The target was a thioredoxin family protein from Trichomonas vaginalis: MKEDPAVKTFKGTFEELKALVQQSHKLFVVDFFANWAIPSKRLLPHLSEIAKEHPDVEVIRIDIDKNEDISDHYQIVSVPHIKLLKSVTNNDFMEVAFVNGCQPDAIRSKIAQFN

The starting binder was an antibody Fv, with heavy (HC) and light (LC) variable domains: VH: EVKLEESGGGLVQPGGSMKLSCAASGFPDGIKQADWVRQSPEKGLEWVAEIVRLGRRIAIHYAESVKGRFTVSRDDSKSSVYLQMNSLRAEDTGIYYCSGENQQYWGQGTLVTVSA VL: QVVLTQSPGIMSASPGEKVTITCSASSSVDEVYWFQQKPGTSPKLWIYSTDYLASGVPARFRGSGSGTSYSLTISRMEAEDAATYYCQQVSPTYKTFGGGTKLEIK

Predicted structure:
Amino acid sequence: MKEDPAVKTFKGTFEELKALVQQSHKLFVVDFFANWAIPSKRLLPHLSEIAKEHPDVEVIRIDIDKNEDISDHYQIVSVPHIKLLKSVTNNDFMEVAFVNGCQPDAIRSKIAQFN
Amino acid sequence: EVKLEESGGGLVQPGGSMKLSCAASGFPDGIKQADWVRQSPEKGLEWVAEIVRLGRRIAIHYAESVKGRFTVSRDDSKSSVYLQMNSLRAEDTGIYYCSGENQQYWGQGTLVTVSA
Amino acid sequence: QVVLTQSPGIMSASPGEKVTITCSASSSVDEVYWFQQKPGTSPKLWIYSTDYLASGVPARFRGSGSGTSYSLTISRMEAEDAATYYCQQVSPTYKTFGGGTKLEIK
């Protein structure tokens, strides 16, 4: 599959992710994925479409096998698992929604609700 | 080359125990996800259990029909997945398959017969 | 727990005929997988995520559906397509197979 520049793979630590979300002020759609999982592979082109539909949203992916500290922090138990993250006023960011599995329209719904 | 090989099947009496093994080879980073699926003429294909390595976490799920009687486990140093079957019943009779990475790879199956 | 009902249980088709096998779910599911199995062999993933063909599957196969109604279609039956086909749903904590459809060549 050809990598889409609209959907970047995040490779930093949890603290770097936290800073990225806080600095951006955008809604983040974060796909926790595994390369071996068919539903994760199937979701990627849909995420590319979603990113193009919503240039005001940041869409990123995190490989759970290569980012074990982030995966442990969020206690990921299925892939794909999609979290919507947003900066909040009390010096934090929060998960405002999530989607389990390859459900592009559910992701679009959550974006409409929380963007 | 990815390969899955089941072993450990055979004849066992009701109430008995048996342990199946699935040897996985050819996975560059080791097998991450595996299922046990069984098949009988009466029921066709029936999912039994799943074991998944997600980062450092292990997720395990069982079919309701086997909960409390079957235990799935893995030994990543041996690239192997196991199914411990206890309190076996006639209805557990079937060919047991190991499948991997969202059922993209399947072994040849091993026959389990539960009969008095 | 989602129940998948396949129809028909057994069918025959002549070479060149269009074949449709259905899979009905007791409640809405997001997608269905299909497996092909020939006697004496292991199942093979045939169609994944409702409408994507697995590697090596002939283009005459098509998957479709949504909600509670899914199907596998062969546009033109070939002798090699004779097999049993199973549909499957996958939830985060369990998986369910349909009862299978045995497809025979006339």

Let's begin with the site. On the target, W36, A37, I38 and P39 formed a hydrophobic stretch, followed by R42 and H46. Another region combined acidic D65, E68 and D72 with nonpolar I64, I76 and V77, and a third ran from N100 to P104. At the start, the heavy-chain loops gathered around W36, CDR-H2 also reached the acidic region, and the light chain met I38, R42 and Q103.

Antibody residues carry HC or LC throughout, target residues have no prefix, and numbering is sequential along each chain. All the structures and binding outcomes we will see were computed, and none was measured.

## Round 1: HC R56H+R57H

We start in CDR-H2, where HC R56H+R57H left computed binding about the same. HC R56 had formed salt bridges with target E68 and D72; histidine still touched both and hydrogen-bonded to D72. HC position 57 moved from Q75 to V77, and a salt bridge appeared between HC D29 and target K66. Gains and losses may have cancelled, and the starting design stayed.

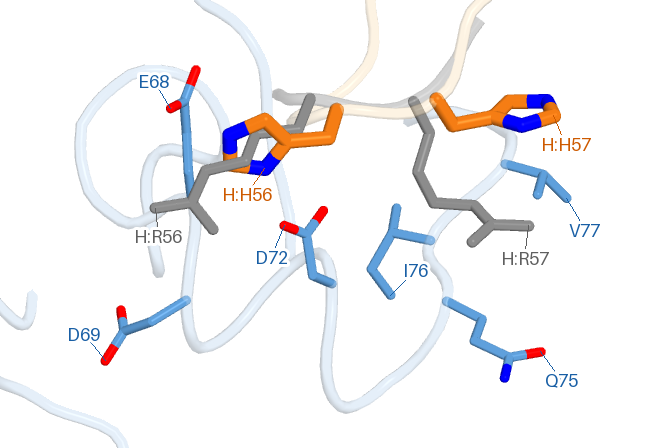
HC R56H+R57H beside target E68, D72, Q75 and V77, with old side chains gray, new ones orange and target residues blue. Throughout, dashed lines are the polar contacts of just the one model drawn; some don't hold up in repeat predictions, and the text doesn't count them.

## Round 2: LC D30E

Lengthening an acid in CDR-L1 with LC D30E made no real difference to the modelled interaction. Aspartate and glutamate both rested against target Q103, so the extra methylene found no new partner. The mutation was not kept.

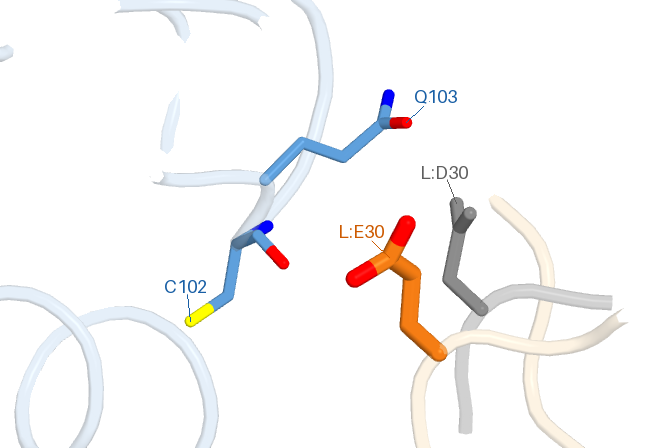
LC D30E near target C102 and Q103.

## Round 3: HC R56S

With HC R56S alone, computed binding went up. Notice the trade: serine gave up the salt bridges to target E68 and D72, keeping contact and a hydrogen bond with E68. Its neighbour HC R57 now reached D72 and hydrogen-bonded to the backbone of I76. Elsewhere, HC L54 lost W36 and V79, and HC N102 exchanged its bond to the I38 backbone for contact with P39.

Perhaps the smaller side chain gave the adjacent arginine room to settle. This became the best design so far.

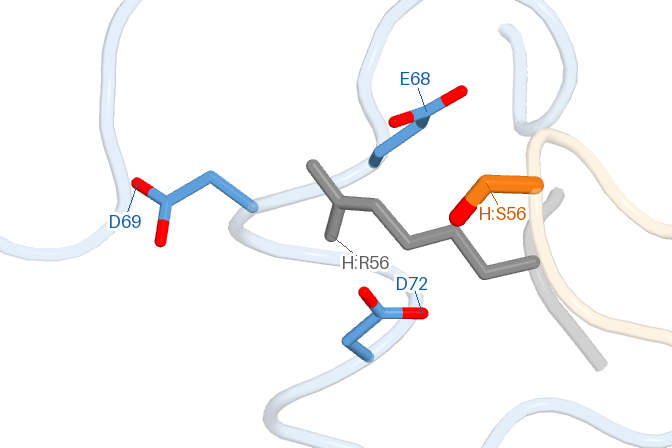
HC R56S facing target E68, D69 and D72.

## Round 4: HC E101Q+N102L

Turning to CDR-H3, HC E101Q+N102L produced a far better predicted binder. HC Q101 lay against target W36 as the glutamate had, but without the charge. Where HC N102 had touched only P39, leucine spread across W36, A37 and P39. HC A59 also gained contact with V77.

Both removing a charge and adding nonpolar surface plausibly suited this hydrophobic stretch, and we cannot divide the credit. Both mutations were carried forward with HC R56S.

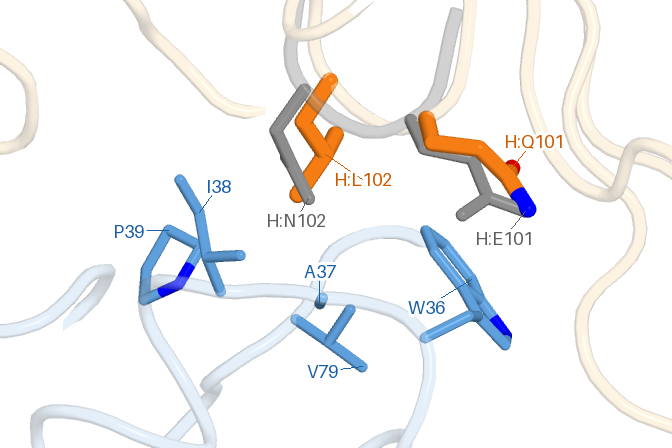
HC E101Q+N102L with target W36, A37, I38 and P39.

## Round 5: LC D30E

LC D30E came up again on the updated design, and computed binding held about level. Either acid only grazed target N100 and Q103, suggesting a position at the rim of the interface. HC L54 regained V79 without evident benefit, and the mutation was left behind.

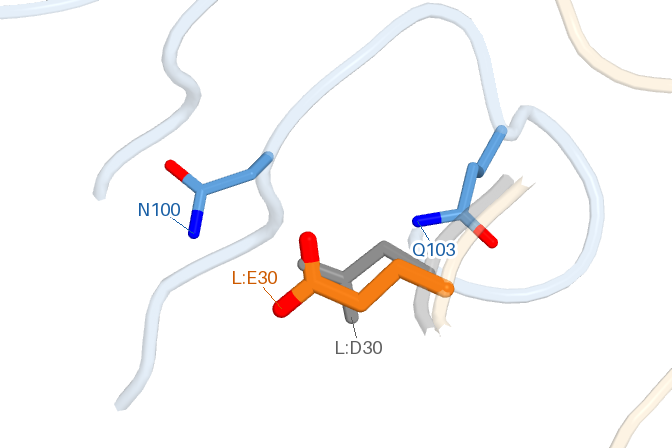
LC D30E alongside target N100 and Q103.

## Round 6: HC S56R+Q101F

The modelled interaction got much weaker with HC S56R+Q101F. Arginine restored the salt bridges to target E68 and D72, replacing the hydrogen bonds that serine by then made with them. Phenylalanine sat against W36, as glutamine had.

Round 3 gives us reason to suspect the arginine, though the bulky ring may also have cost something. The salt bridges were not enough to carry this pair, and it was dropped.

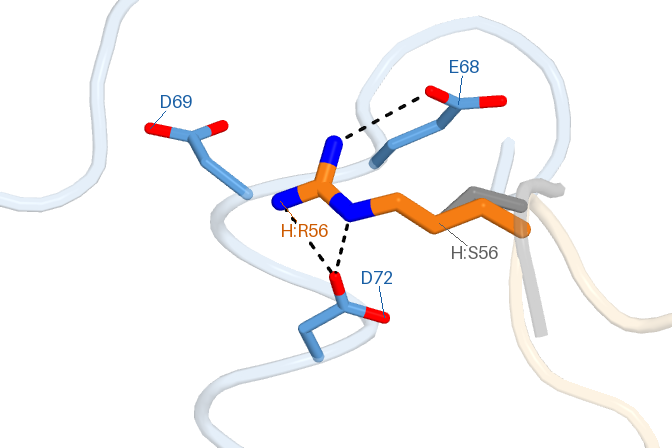
HC S56R next to target E68, D69 and D72.

## Round 7: HC L54K+G55F

HC L54K+G55F, in CDR-H2, gave a far poorer predicted binder. HC L54 had nestled against target I64 and V77; lysine kept I64 but left V77 for I76, bonding to its backbone. HC F55 touched E68, but the glycine's backbone hydrogen bond to D65 was gone.

The neighbours changed too, with HC S56 losing its bond to D72 and HC R57 losing Q75. A charge at a nonpolar spot and bulk in place of a flexible glycine may have disturbed the loop. Neither was kept.

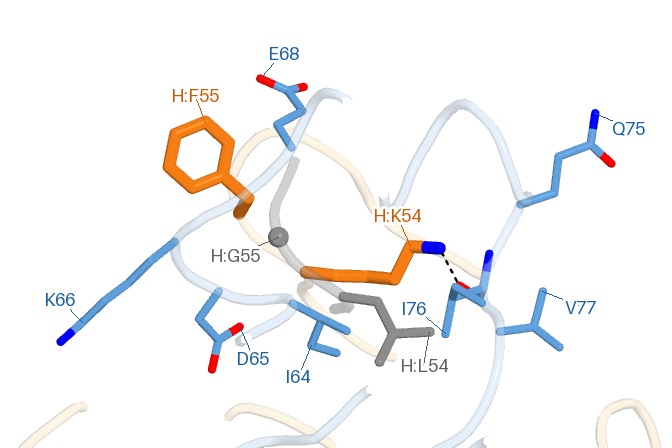
HC L54K+G55F among target I64, D65, E68, I76 and V77.

## Round 8: LC D30P+Y48N

After LC D30P+Y48N, computed binding went down sharply. The framework residue LC Y48 had covered target I38 and P39, which the smaller asparagine scarcely reached. Proline sat closer to Q103 than the aspartate had, but LC Y52 lost its bond to H46 and its contact with C102, and HC A59 lost V77.

Losing aromatic cover over a hydrophobic surface was a likely cause, although the proline may have contributed. The pair was discarded.

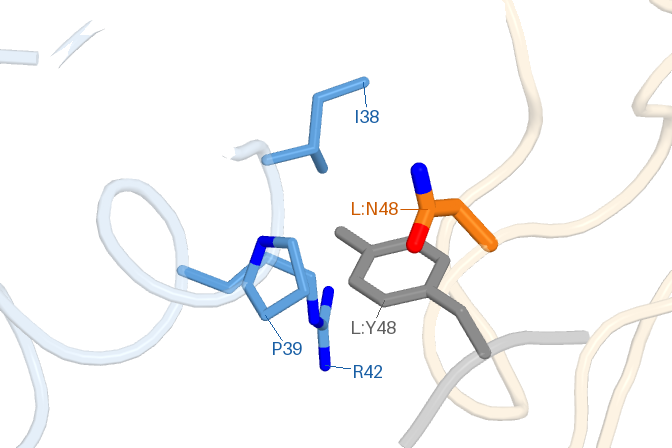
LC Y48N with target I38, P39 and R42.

## Round 9: HC Q33W+S56Y

Introducing aromatics through HC Q33W+S56Y weakened the modelled interaction greatly. In CDR-H1, tryptophan kept the glutamine's contact with target W36 and added S78. Tyrosine lay against E68 and D72 without serine's hydrogen bonds.

HC L54 and HC Q104 gained interactions with W36, but HC V52 lost W36, HC G55 lost D65 and HC A59 lost V77. The added bulk may have displaced CDR-H2, and the best design so far stood.

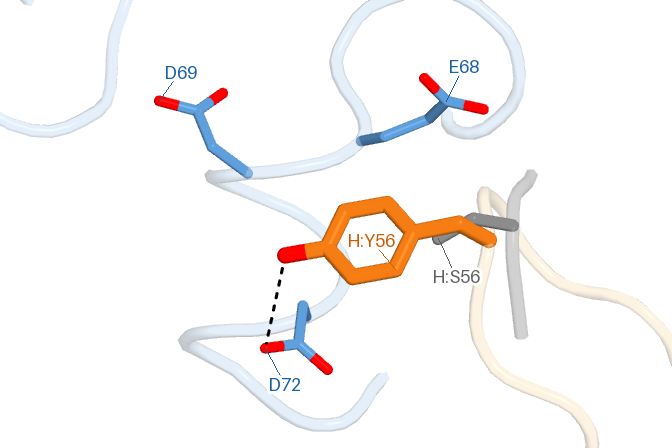
HC S56Y beside target E68, D69 and D72.

## Round 10: HC G55S + LC Y52F

The combination HC G55S + LC Y52F was about as good a predicted binder as the best design so far. Serine traded the glycine's backbone bond to target D65 for contact with E68. In CDR-L2, phenylalanine lost the tyrosine's hydrogen bond to H46 but lay against R42, H46 and C102. HC A59 slipped off V77.

Apparently neither hydrogen bond was indispensable here. The mutations were not adopted.

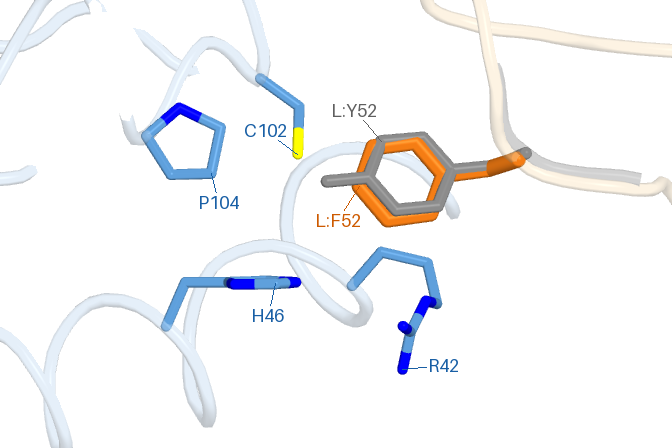
LC Y52F amid target R42, H46, C102 and P104.

## Round 11: HC R57D+L102Q

Computed binding fell a long way with HC R57D+L102Q. HC R57 had made a salt bridge with target D72, touched Q75 and bonded to the I76 backbone. Aspartate instead put a negative charge beside D72. Glutamine kept the leucine's contacts with W36 and A37 and bonded to the I38 backbone, but lost P39.

The antibody also shifted on the target, and other CDR-H2 contacts dropped away. Charge repulsion was a natural suspect, though it was not tested alone. Both mutations were rejected.

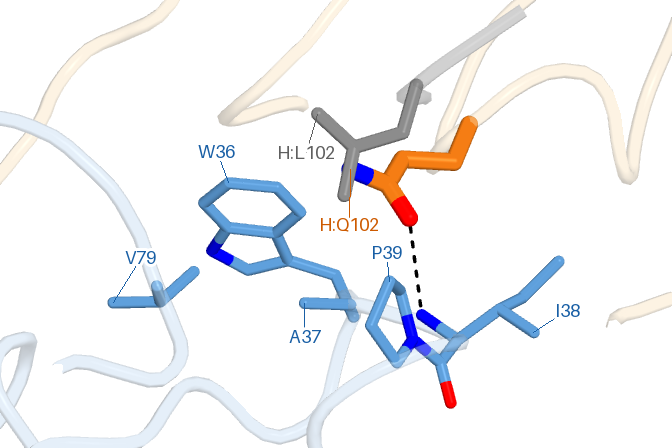
HC L102Q near target W36, A37, I38 and P39.

## Round 12: LC S49N

A single CDR-L2 mutation, LC S49N, made a much poorer predicted binder. Serine had only brushed target P39 and C102, while asparagine pressed against P39. Over on the other chain, HC R57 lost its salt bridge with D72.

The local contacts did not explain so large a drop; possibly the bigger side chain nudged the antibody out of position. Serine stayed.

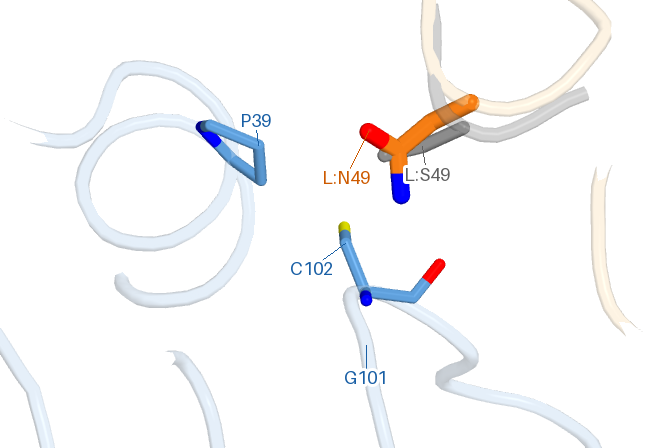
LC S49N by target P39, G101 and C102.

## Round 13: HC Q33M+Q104M

With HC Q33M+Q104M, the modelled interaction became far weaker. HC Q33 in CDR-H1 had touched target W36, and HC Q104 in CDR-H3 had touched I38. The mutant could not be placed reliably on the target, so we cannot say what either methionine did. Both glutamines remained.

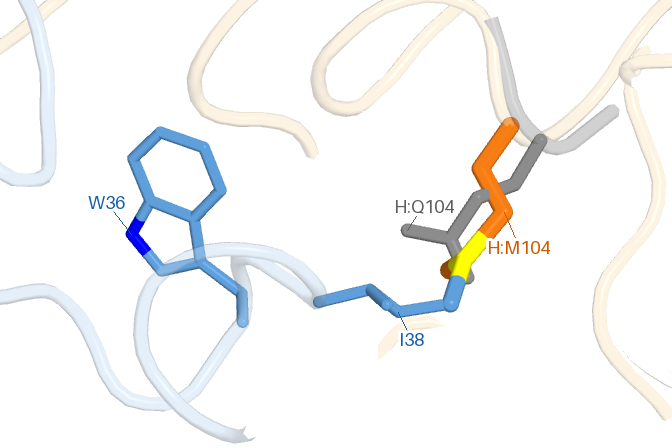
HC Q104M with target W36 and I38.

## Round 14: HC R57T+A59T

HC R57T+A59T sent computed binding steeply down. HC T57 hardly reached target D72, and the arginine's salt bridge and bond to the I76 backbone disappeared. HC T59 made only glancing contact with V77, where alanine had fitted closely. Other CDR-H2 contacts were rearranged as well.

Together with round 11, this suggested a role for the arginine's reach and charge, though each round included another mutation. Neither threonine was retained.

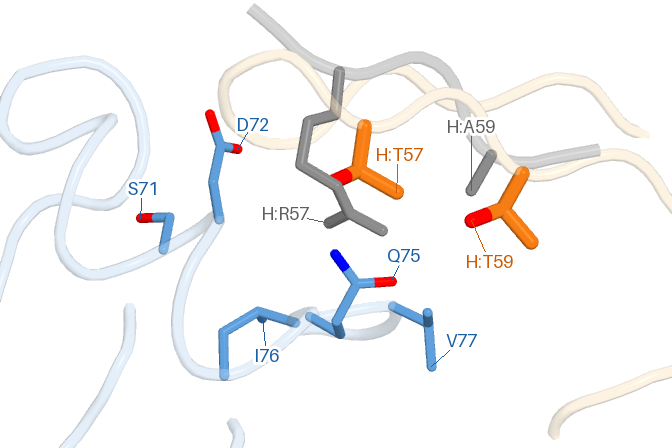
HC R57T+A59T opposite target D72, Q75, I76 and V77.

## Round 15: HC L102T + LC D51S

The modelled interaction got stronger with HC L102T + LC D51S. Threonine preserved the leucine's contacts with target W36, A37 and P39 and added a hydrogen bond to the I38 backbone. Asparagine and glutamine had also made that bond, but without such complete coverage. HC L54 regained W36, and HC Q104 bonded to the W36 backbone.

LC position 51, in CDR-L2, had no consistent target contact before or after. Threonine offered the more visible explanation, but removing the acid could have helped indirectly. Both entered the best design so far.

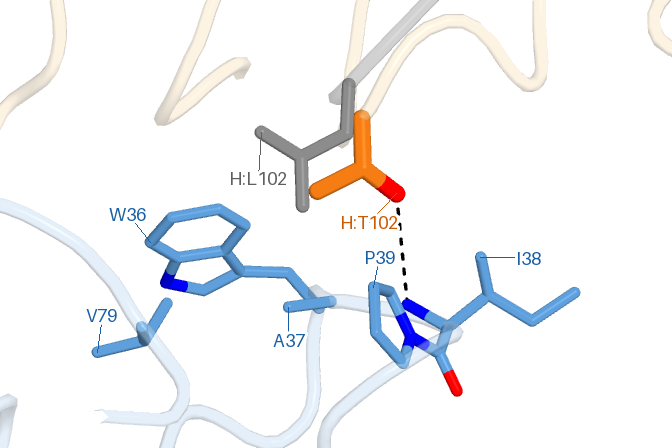
HC L102T against target W36, A37, I38 and P39.

## Round 16: HC A59S + LC D30N

HC A59S + LC D30N yielded a poorer predicted binder. Serine largely gave up the alanine's contact with target V77, while asparagine touched Q103 just as aspartate had. A hydroxyl may have suited the valine less well than a plain methyl group, although the lost light-chain charge could also have mattered. The pair was set aside.

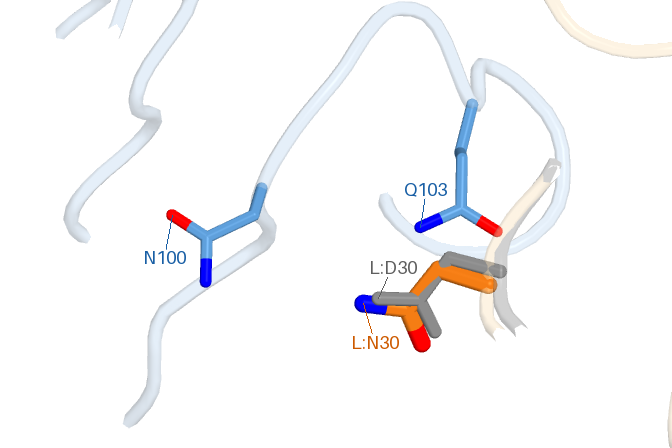
LC D30N beside target N100 and Q103.

## Round 17: LC E31D

When LC E31D shortened a CDR-L1 acid, computed binding went down. Glutamate had lightly touched target G101 and C102, and aspartate skimmed only C102. Reach may have mattered, but such faint contacts explained little. Glutamate was retained.

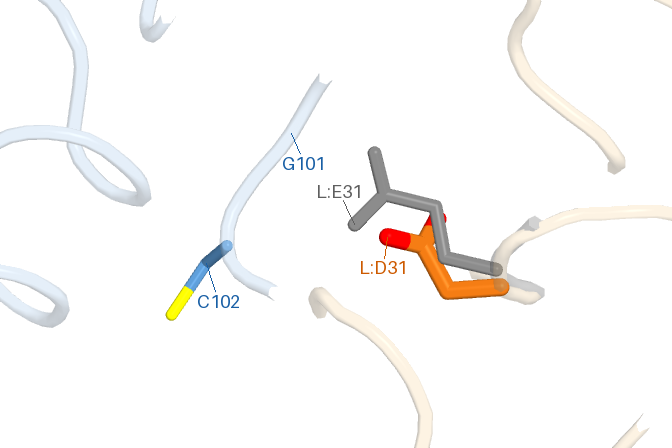
LC E31D near target G101 and C102.

## What the predictions favored

The best design overall came from round 15. It carried HC R56S+E101Q+N102T and LC D51S relative to the start, and it was a far better predicted binder, with a confidently modelled interface.

Its sequence was: VH: EVKLEESGGGLVQPGGSMKLSCAASGFPDGIKQADWVRQSPEKGLEWVAEIVRLGSRIAIHYAESVKGRFTVSRDDSKSSVYLQMNSLRAEDTGIYYCSGQTQQYWGQGTLVTVSA VL: QVVLTQSPGIMSASPGEKVTITCSASSSVDEVYWFQQKPGTSPKLWIYSTSYLASGVPARFRGSGSGTSYSLTISRMEAEDAATYYCQQVSPTYKTFGGGTKLEIK

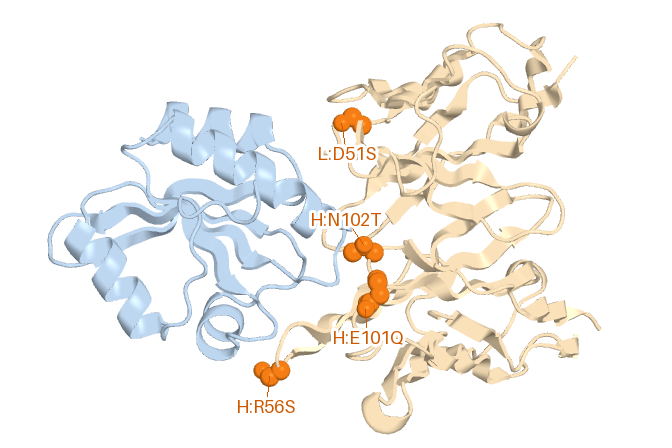
The whole final complex, with the target pale blue, the binder pale orange and side chains that differ from the start as orange spheres.

So what did this target want? Along W36 to P39, the predictions favored neutral glutamine at HC 101 and threonine at HC 102, which combined nonpolar contact with a bond to the target backbone. HC Q33, HC Q104 and aromatic LC Y48 completed that surface. At the acidic region, they favored small, polar HC S56 beside long, positive HC R57, with nonpolar HC L54 and HC A59 against V77. At LC 52, either aromatic ring tried appeared to serve against R42, H46 and C102.

Bearing in mind that many mutations came in pairs, the predictions argued against arginine or tyrosine at HC 56, an acid or short side chain at HC 57, large rings at HC 33, HC 55 or HC 101, and polar replacements at HC 54, HC 59 or LC 48. They also favored keeping LC S49 small and LC E31 long, however light their contacts looked.